User: What surface does this nanobody cover on its target, an SRPBCC domain-containing protein?

Target, possibly a single domain: MPTITAEIIINGKPEKVREHFLKLENHSNWNPFFTKVSMYKKKDATATEVQPGDRLEIEMKPEGWSSSTMMYPRVLANTVTEFVWKGDLIFSWIFSGTHSFVFMPQANDEGKIAYTRLVQSETFSGVLVPLLTWMGLFSSTEKSFHALNEALKEQVEQLE

Starting binder: QVQLVESGGGLVQAGGSLRLSCAASGSNPSFAFMGWYRQAPGKQRELVAVIDSNGKTFYADSVEGRSTISSDNAKNTVYLQLSSLKPEDTAVYYCNAQREPHATDDDHNSYWGQGTQVTVSS

Computed backbone of the complex, before any changes:
Amino acid sequence: MPTITAEIIINGKPEKVREHFLKLENHSNWNPFFTKVSMYKKKDATATEVQPGDRLEIEMKPEGWSSSTMMYPRVLANTVTEFVWKGDLIFSWIFSGTHSFVFMPQANDEGKIAYTRLVQSETFSGVLVPLLTWMGLFSSTEKSFHALNEALKEQVEQLE
Amino acid sequence: QVQLVESGGGLVQAGGSLRLSCAASGSNPSFAFMGWYRQAPGKQRELVAVIDSNGKTFYADSVEGRSTISSDNAKNTVYLQLSSLKPEDTAVYYCNAQREPHATDDDHNSYWGQGTQVTVSS
Repeated sequence: MPTITAEIIINGKPEKVREHFLKLENHSNWNPFFTKVSMYKKKDATATEVQPGDRLEIEMKPEGWSSSTMMYPRVLANTVTEFVWKGDLIFSWIFSGTHSFVFMPQANDEGKIAYTRLVQSETFSGVLVPLLTWMGLFSSTEKSFHALNEALKEQVEQLE
Repeated sequence: QVQLVESGGGLVQAGGSLRLSCAASGSNPSFAFMGWYRQAPGKQRELVAVIDSNGKTFYADSVEGRSTISSDNAKNTVYLQLSSLKPEDTAVYYCNAQREPHATDDDHNSYWGQGTQVTVSS
């Protein structure tokens, strides 16, 4: 199962980076990869935060593609250290992607937690992976991850 | 598959010390770091200390100088020594193990224990 990973160091504490990312409706303002992010279906209607089991509505525009695509991934984890979702094309055996954001604490020269090592990754599986790889899935995805990471860095750092 | 079991919590007087332990069992995953978080009533869970796979340690400002994290890799165990405890350190302390977010077939990269209560009386 192929995996694509991109990371960046952000001058902001992990809780600040995560808090900014989880303002789902704001993604359309800054995120070049996910041009719309919203709650699609809540597992618990009374919950105020995204929870495992929730489904998101995401408009995705990969780098180099002429049009966007809608997906409705299911959230697998939302903790202080990670945000993870999984999206399938029809069924997971056809095509599936598990997308993760890990907010790793990083110390400054004084040993204090002042930075975030943001690691964005996705693991792909299913029978369509070879075809989509041949069509440029890996290169387009990697570029999109870097663009998202840079944009999030700029968002967080302009607030510090 | 991975289970984290915390121990060492309890009731302690202000100014005292406590040593928390977290043992990881189950499958043999690679973790990027292990660490401790805490959650007081009505507050969000906050980082206390982490130790990475190279043994490098990171501490939150709230516990700097009053805590020491260490690991015993042979036993897959992480320890948190808390000293000069204050009533505001009262919280449930959670062990965390964070896998590198790459090529796995698992549904998540983060593992959490059930928590151990630390209560600091004045």

Expert: It covers a sheet and nearby loops. The binder's framework meets target V80, T81 and I113, CDR1 and CDR2 lie around target P105, and CDR3 stretches across the strands. Numbering is sequential along each chain, not an antibody scheme. All structures and outcomes here are computational predictions, not assay results.

User: The first trial is D107G, in CDR3, where the aspartate rests against target L76. Can it be regarded as beneficial for engaging the target?

Expert: No, it is predicted to be inconsequential, and the starting design remains the parent. Glycine only grazes target E82, V84 and T98. An acid against a leucine probably contributes little.

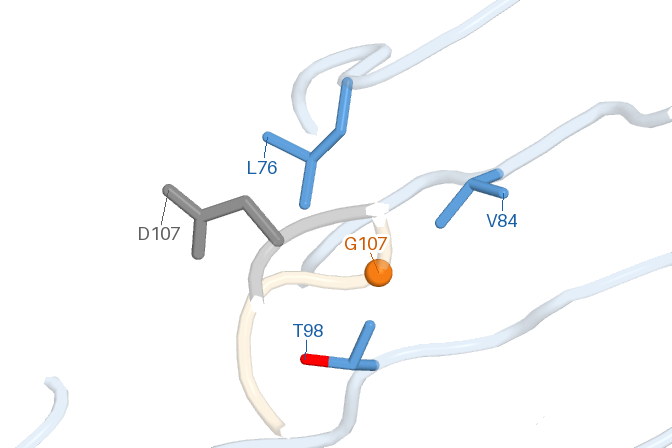
Binder change D107G near target L76, V84 and T98, with the old side chain gray, the new one orange and target residues blue. Each close-up shows one of several predicted models, with close polar atoms joined by dashes; the description keeps to bonds found in a majority of the models.

User: In CDR3, N96 just brushes target T81. What's the binding outcome of N96R?

Expert: A large predicted reduction, so it is dropped. The variant has no reliable pose, but a long, charged side chain may fit poorly beside T81.

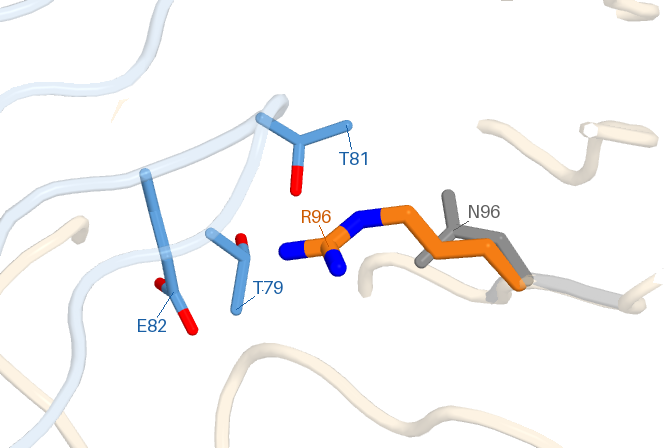
Binder change N96R, overlaid on the parent's pose, near target T79, T81 and E82.

User: Explain whether A103W, D107G and S110G together gain or lose affinity. In CDR3, A103 contacts target T3 and bonds to it through the backbone, D107 meets target L76, and S110 hydrogen-bonds to target T81 and touches E82.

Expert: They gain predicted affinity, and this variant becomes the parent. W103 finds no lasting contact, G107 skims target L76 and V84, and G110 makes a backbone hydrogen bond to target E82. Glycine may let the loop settle closer there, though the trial cannot assign credit.

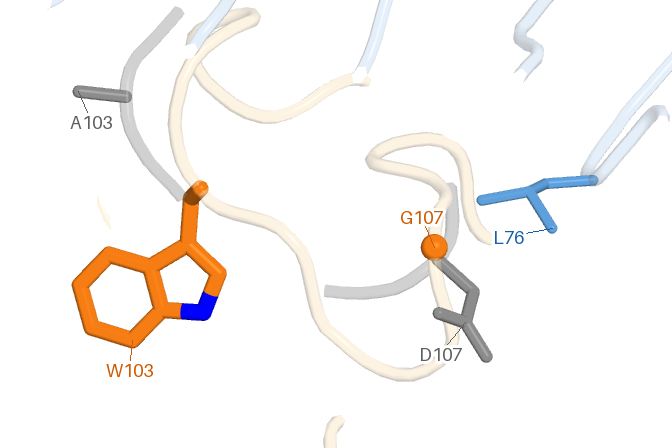
Binder changes A103W and D107G near target L76, with the old binder overlaid on the new pose.

User: F33, in CDR1, lies against target T81, M104 and P105. Would F33V hurt how the binder sticks?

Expert: Yes, it's predicted to hurt badly, and the parent stays. No dependable pose emerges. Valine is hydrophobic too, but is probably too short to reach that patch.

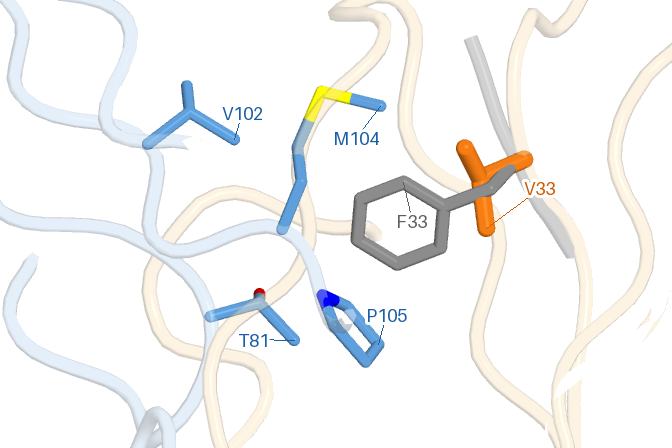
Binder change F33V, overlaid on the parent's pose, near target T81, M104 and P105.

User: Any binding benefit from F33L, P101L and H102Y? F33 sits on that same patch. In CDR3, P101 lightly touches target V102, V119 and S121, and H102 grazes target T3, T5 and T123.

Expert: None. The set is a large predicted liability and is discarded. Without a trustworthy pose, contacts cannot explain it. Losing proline might loosen the loop, but the changes aren't separated.

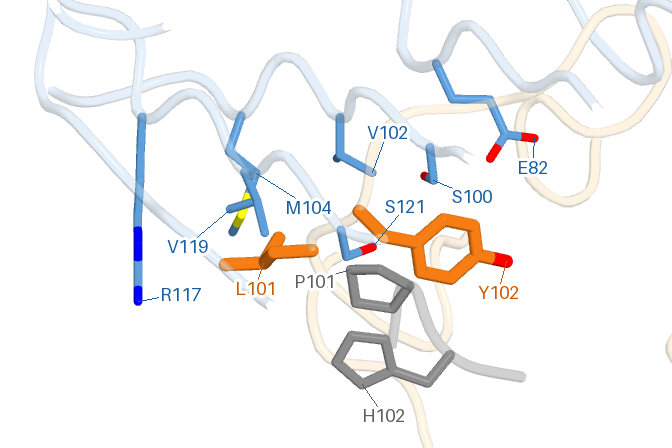
Binder changes H102Y and P101L, overlaid on the parent's pose, near target V102, V119 and S121.

User: Is the combination of F58N, G107I and N109M expected to enhance or reduce affinity? F58, in CDR2, covers target P105, A107 and I113. In CDR3, G107 skims target L76 and V84, and N109's backbone bonds to target E82.

Expert: It is expected to reduce affinity, so the parent stands. N58 keeps target A107 and I113 but loses P105. I107 reaches target T98, while M109 retains the backbone bond and adds target V102. A polar amide on a hydrophobic patch is one possible cause.

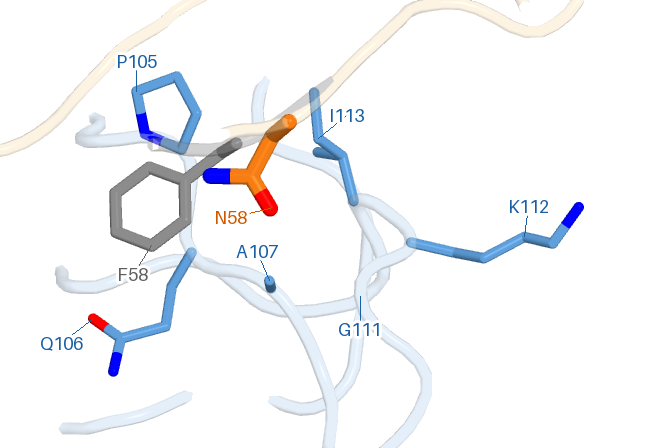
Binder change F58N near target P105, A107 and I113.

User: Can F58M alone, replacing the ring over target P105, A107 and I113, be regarded as beneficial?

Expert: Yes, it is predicted to be beneficial and gives the new parent. Methionine contacts target Q106, A107 and I113. Binder A32 now touches target M104, and binder Y59 forms a backbone-to-backbone hydrogen bond with target G111. A slimmer hydrophobic side chain may let the backbones approach.

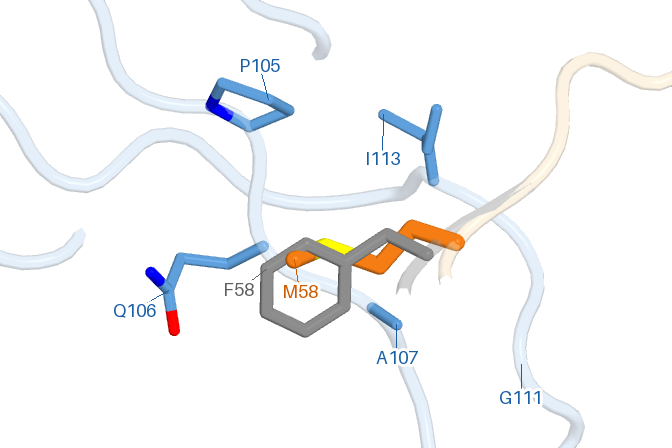
Binder change F58M near target Q106, A107, G111 and I113.

User: What's the binding outcome of F33L, E100Y and W103N? F33 meets target T81, M104 and P105. In CDR3, E100 touches target M104 and forms a salt bridge with R117, while W103 now rests on target M1 and T123.

Expert: A predicted improvement, and all three carry forward. L33 keeps target M104 and P105. Y100 trades the salt bridge for packing against target T5, M104 and V119 and a hydrogen bond to E7. N103 touches target M1 and bonds to its backbone. Binder D105 also gains target M1, and binder N109 adds a side-chain bond to target E82, while binder A32 and H108 lose target M104 and A77, respectively.

Tyrosine plausibly suits a hydrophobic patch with an acid at its edge, though no change is isolated. Leucine at 33 is evidently tolerated here, which shifts suspicion for the earlier setback toward P101L or H102Y.

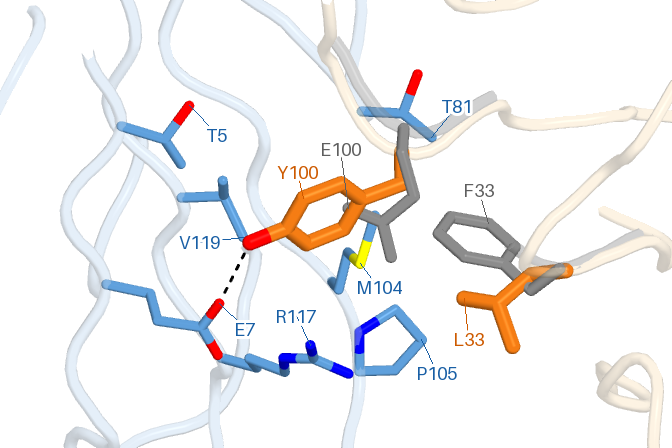
Binder changes E100Y and F33L near target T5, E7, M104, P105 and V119.

User: Explain whether Y100W, N103W and N109Y gain or lose affinity. Y100 lies on target T5, M104 and V119 and bonds to E7, N103 holds target M1, and N109 bonds to target E82 through backbone and side chain.

Expert: They lose predicted affinity and aren't kept. W100 contacts target R117 instead, and W103 has no stable partner. Y109 touches target S100 and V102 but keeps only the backbone bond to E82. Binder Y59 loses its backbone bonds to target G111 and I113, and binder Q98 leaves target V102. The added bulk may not make up for the lost hydrogen bonds.

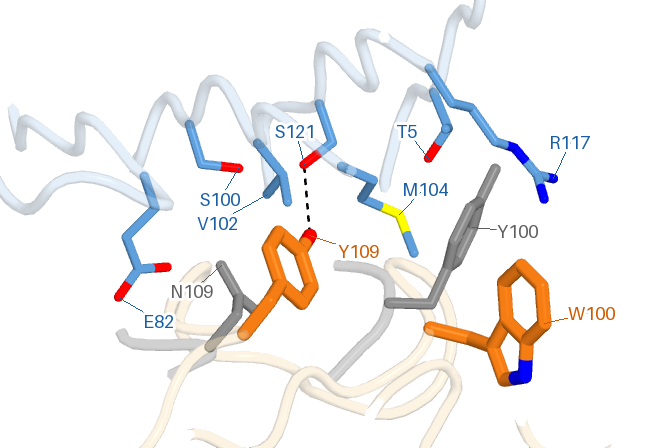
Binder changes N109Y and Y100W near target T5, E82, V102 and R117.

User: The backbone of G110, in CDR3, bonds to target E82. Would G110Y hurt binding?

Expert: Yes, it's predicted to hurt severely, so glycine stays. No convincing pose is found. Serine fits here in the starting design, so the likely problem is a large ring where the backbone runs close to the target.

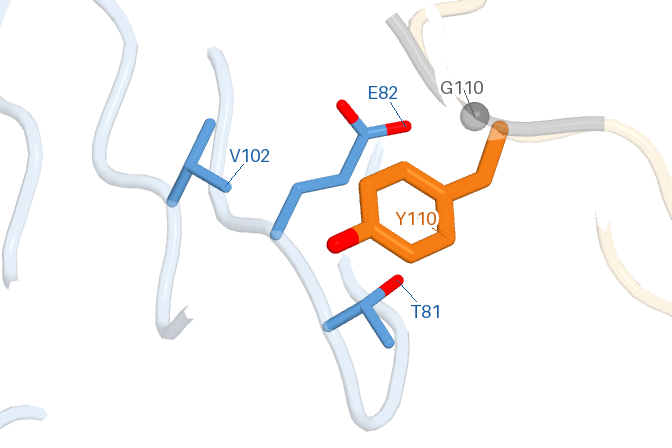
Binder change G110Y, overlaid on the parent's pose, near target T81, E82 and V102.

User: M58 covers target Q106, A107 and I113. Any binding benefit from M58V?

Expert: No benefit and no harm are predicted, so methionine stays. Valine keeps those contacts and adds target P105. Binder N109 gains a bond to target S100, while binder V50 loses target P105 and binder Y100 loses target M104. A modest hydrophobic side chain seems sufficient.

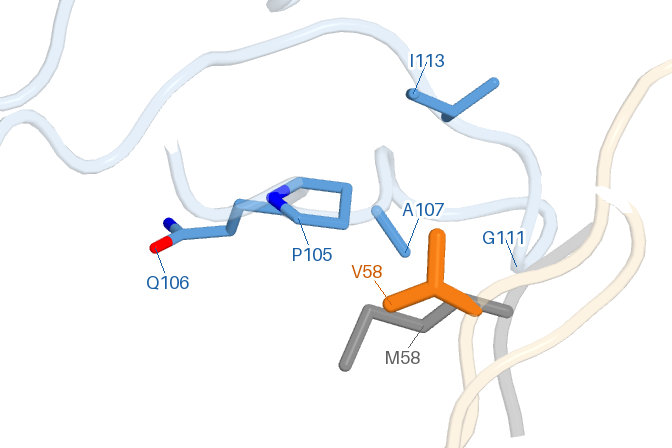
Binder change M58V near target P105, Q106, A107 and I113.

User: Y59, in CDR2, pairs its backbone with target G111 and I113. Is Y59F expected to enhance or reduce affinity?

Expert: It is expected to do neither, and the parent is unchanged. The pairing persists, although binder V50 loses target P105. The hydroxyl appears dispensable, as suits a backbone contact.

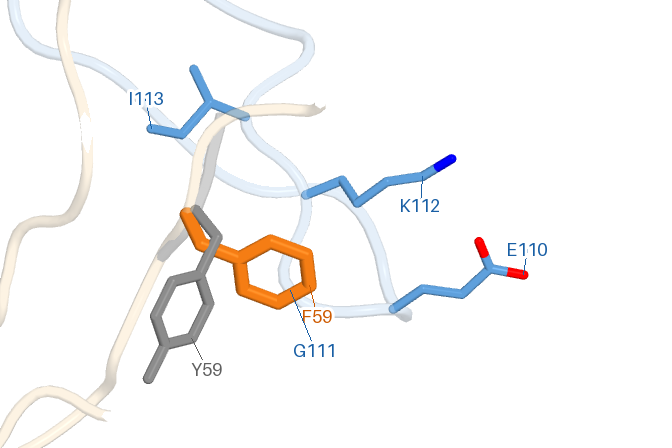
Binder change Y59F near target G111, K112 and I113.

User: Can M58S, Y59I and Q98N be regarded as beneficial? M58 meets target Q106, A107 and I113, and Y59 pairs with target G111 and I113. Q98, in CDR3, bonds to target T81 and touches V102.

Expert: No, they are predicted to be strongly detrimental and are set aside. S58 retains only target I113, I59 loses the backbone pairing, and N98 only grazes its former partners. Binder E64 leaves target K112, though binder N109 gains a bond to target S100. The smaller side chains probably loosen several parts of the interface at once.

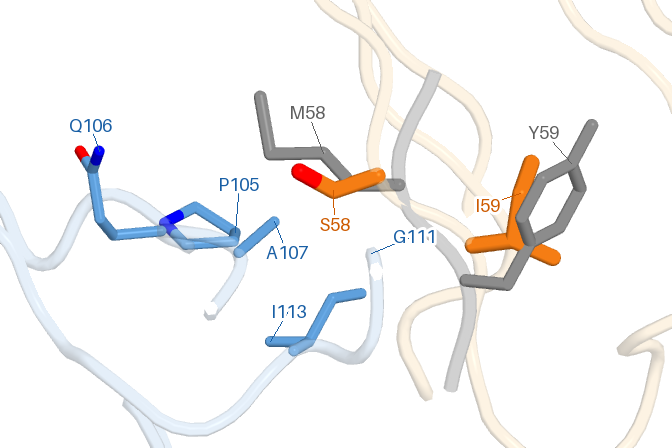
Binder changes M58S and Y59I near target Q106, A107, G111 and I113.

User: What's the binding outcome of L33Y, N96R and Y100F? L33 lies on target M104 and P105, N96 brushes target T81, and Y100 contacts target T5, M104 and V119 and bonds to E7.

Expert: A large predicted reduction, so none is kept. Y33 retains leucine's contacts, but F100, lacking the hydroxyl, has no persistent partner. R96 presses against target T81 and bonds to it, while binder Q98 loses target T81 and V102 and binder V50 loses target P105. Arginine may displace Q98. Since N96R is also costly alone, the missing hydroxyl cannot simply take the blame.

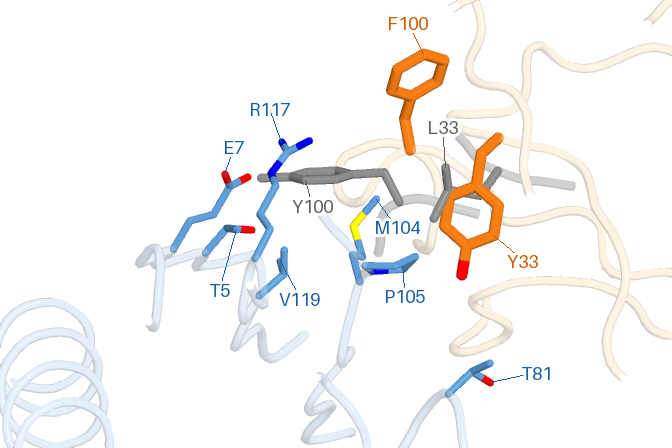
Binder changes Y100F and L33Y near target T5, E7, M104 and P105.

User: In CDR3, the backbone of T104 bonds to target T123. Explain whether T104G gains or loses affinity.

Expert: Neither; predicted affinity is conserved, and threonine stays. Glycine only skims T123 and binder D105 loses target M1, while binder N109 gains a bond to target S100. These contacts at the loop's tip seem to matter little.

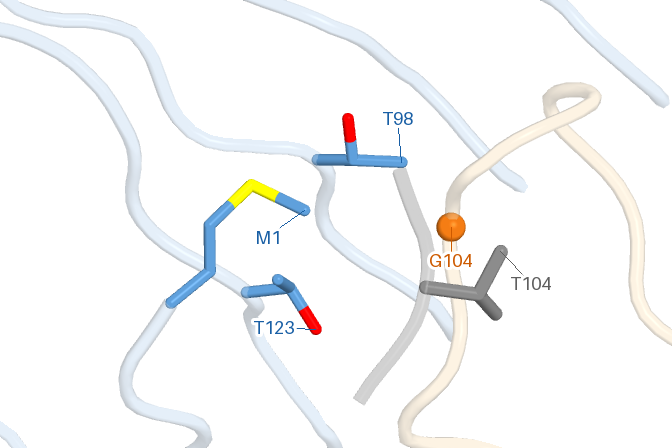
Binder change T104G near target M1, T98 and T123.

User: Which design is best overall?

Expert: The one carrying F33L, F58M, E100Y, A103N, D107G and S110G. It is predicted to bind far better than the starting design, with a confidently modelled interface.

Its sequence: QVQLVESGGGLVQAGGSLRLSCAASGSNPSFALMGWYRQAPGKQRELVAVIDSNGKTMYADSVEGRSTISSDNAKNTVYLQLSSLKPEDTAVYYCNAQRYPHNTDDGHNGYWGQGTQVTVSS

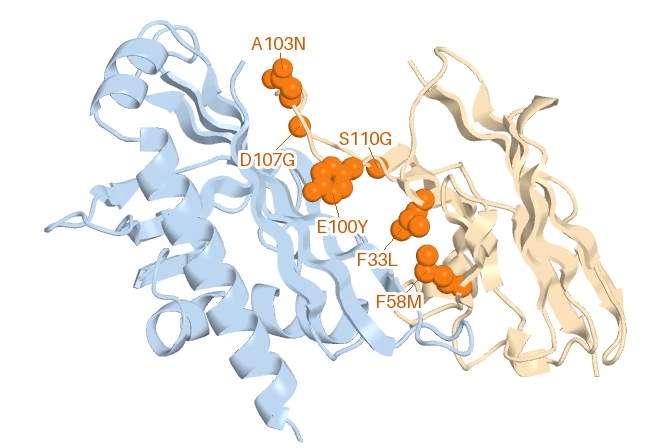
The whole final complex, with the target pale blue, the binder pale orange and side chains that differ from the start as orange spheres.

User: What does this target want from a binder?

Expert: The predictions favor hydrophobic cover from target M104 to I113: leucine or phenylalanine at binder 33, and methionine or valine at binder 58. Next door, tyrosine or phenylalanine at binder 59 preserves the backbone pairing with target G111 and I113.

In CDR3, the favored design has Q98 bonding to target T81, Y100 spanning target M104 and V119 to reach E7, P101 on target V102 and V119, and N109 and G110 bonding to target E82. Its untested framework contacts include Y37, R45 and W112 around target V80, and salt bridges from D61 and E64 to target K13 and K112. Binder 104 and 107 each tolerate glycine.

The predictions argue against valine at binder 33, arginine at 96 and tyrosine at 110. Small polar residues at 58, a shortened 98, and replacements for P101 or N109 also look unfavorable, though that evidence comes only from combined changes.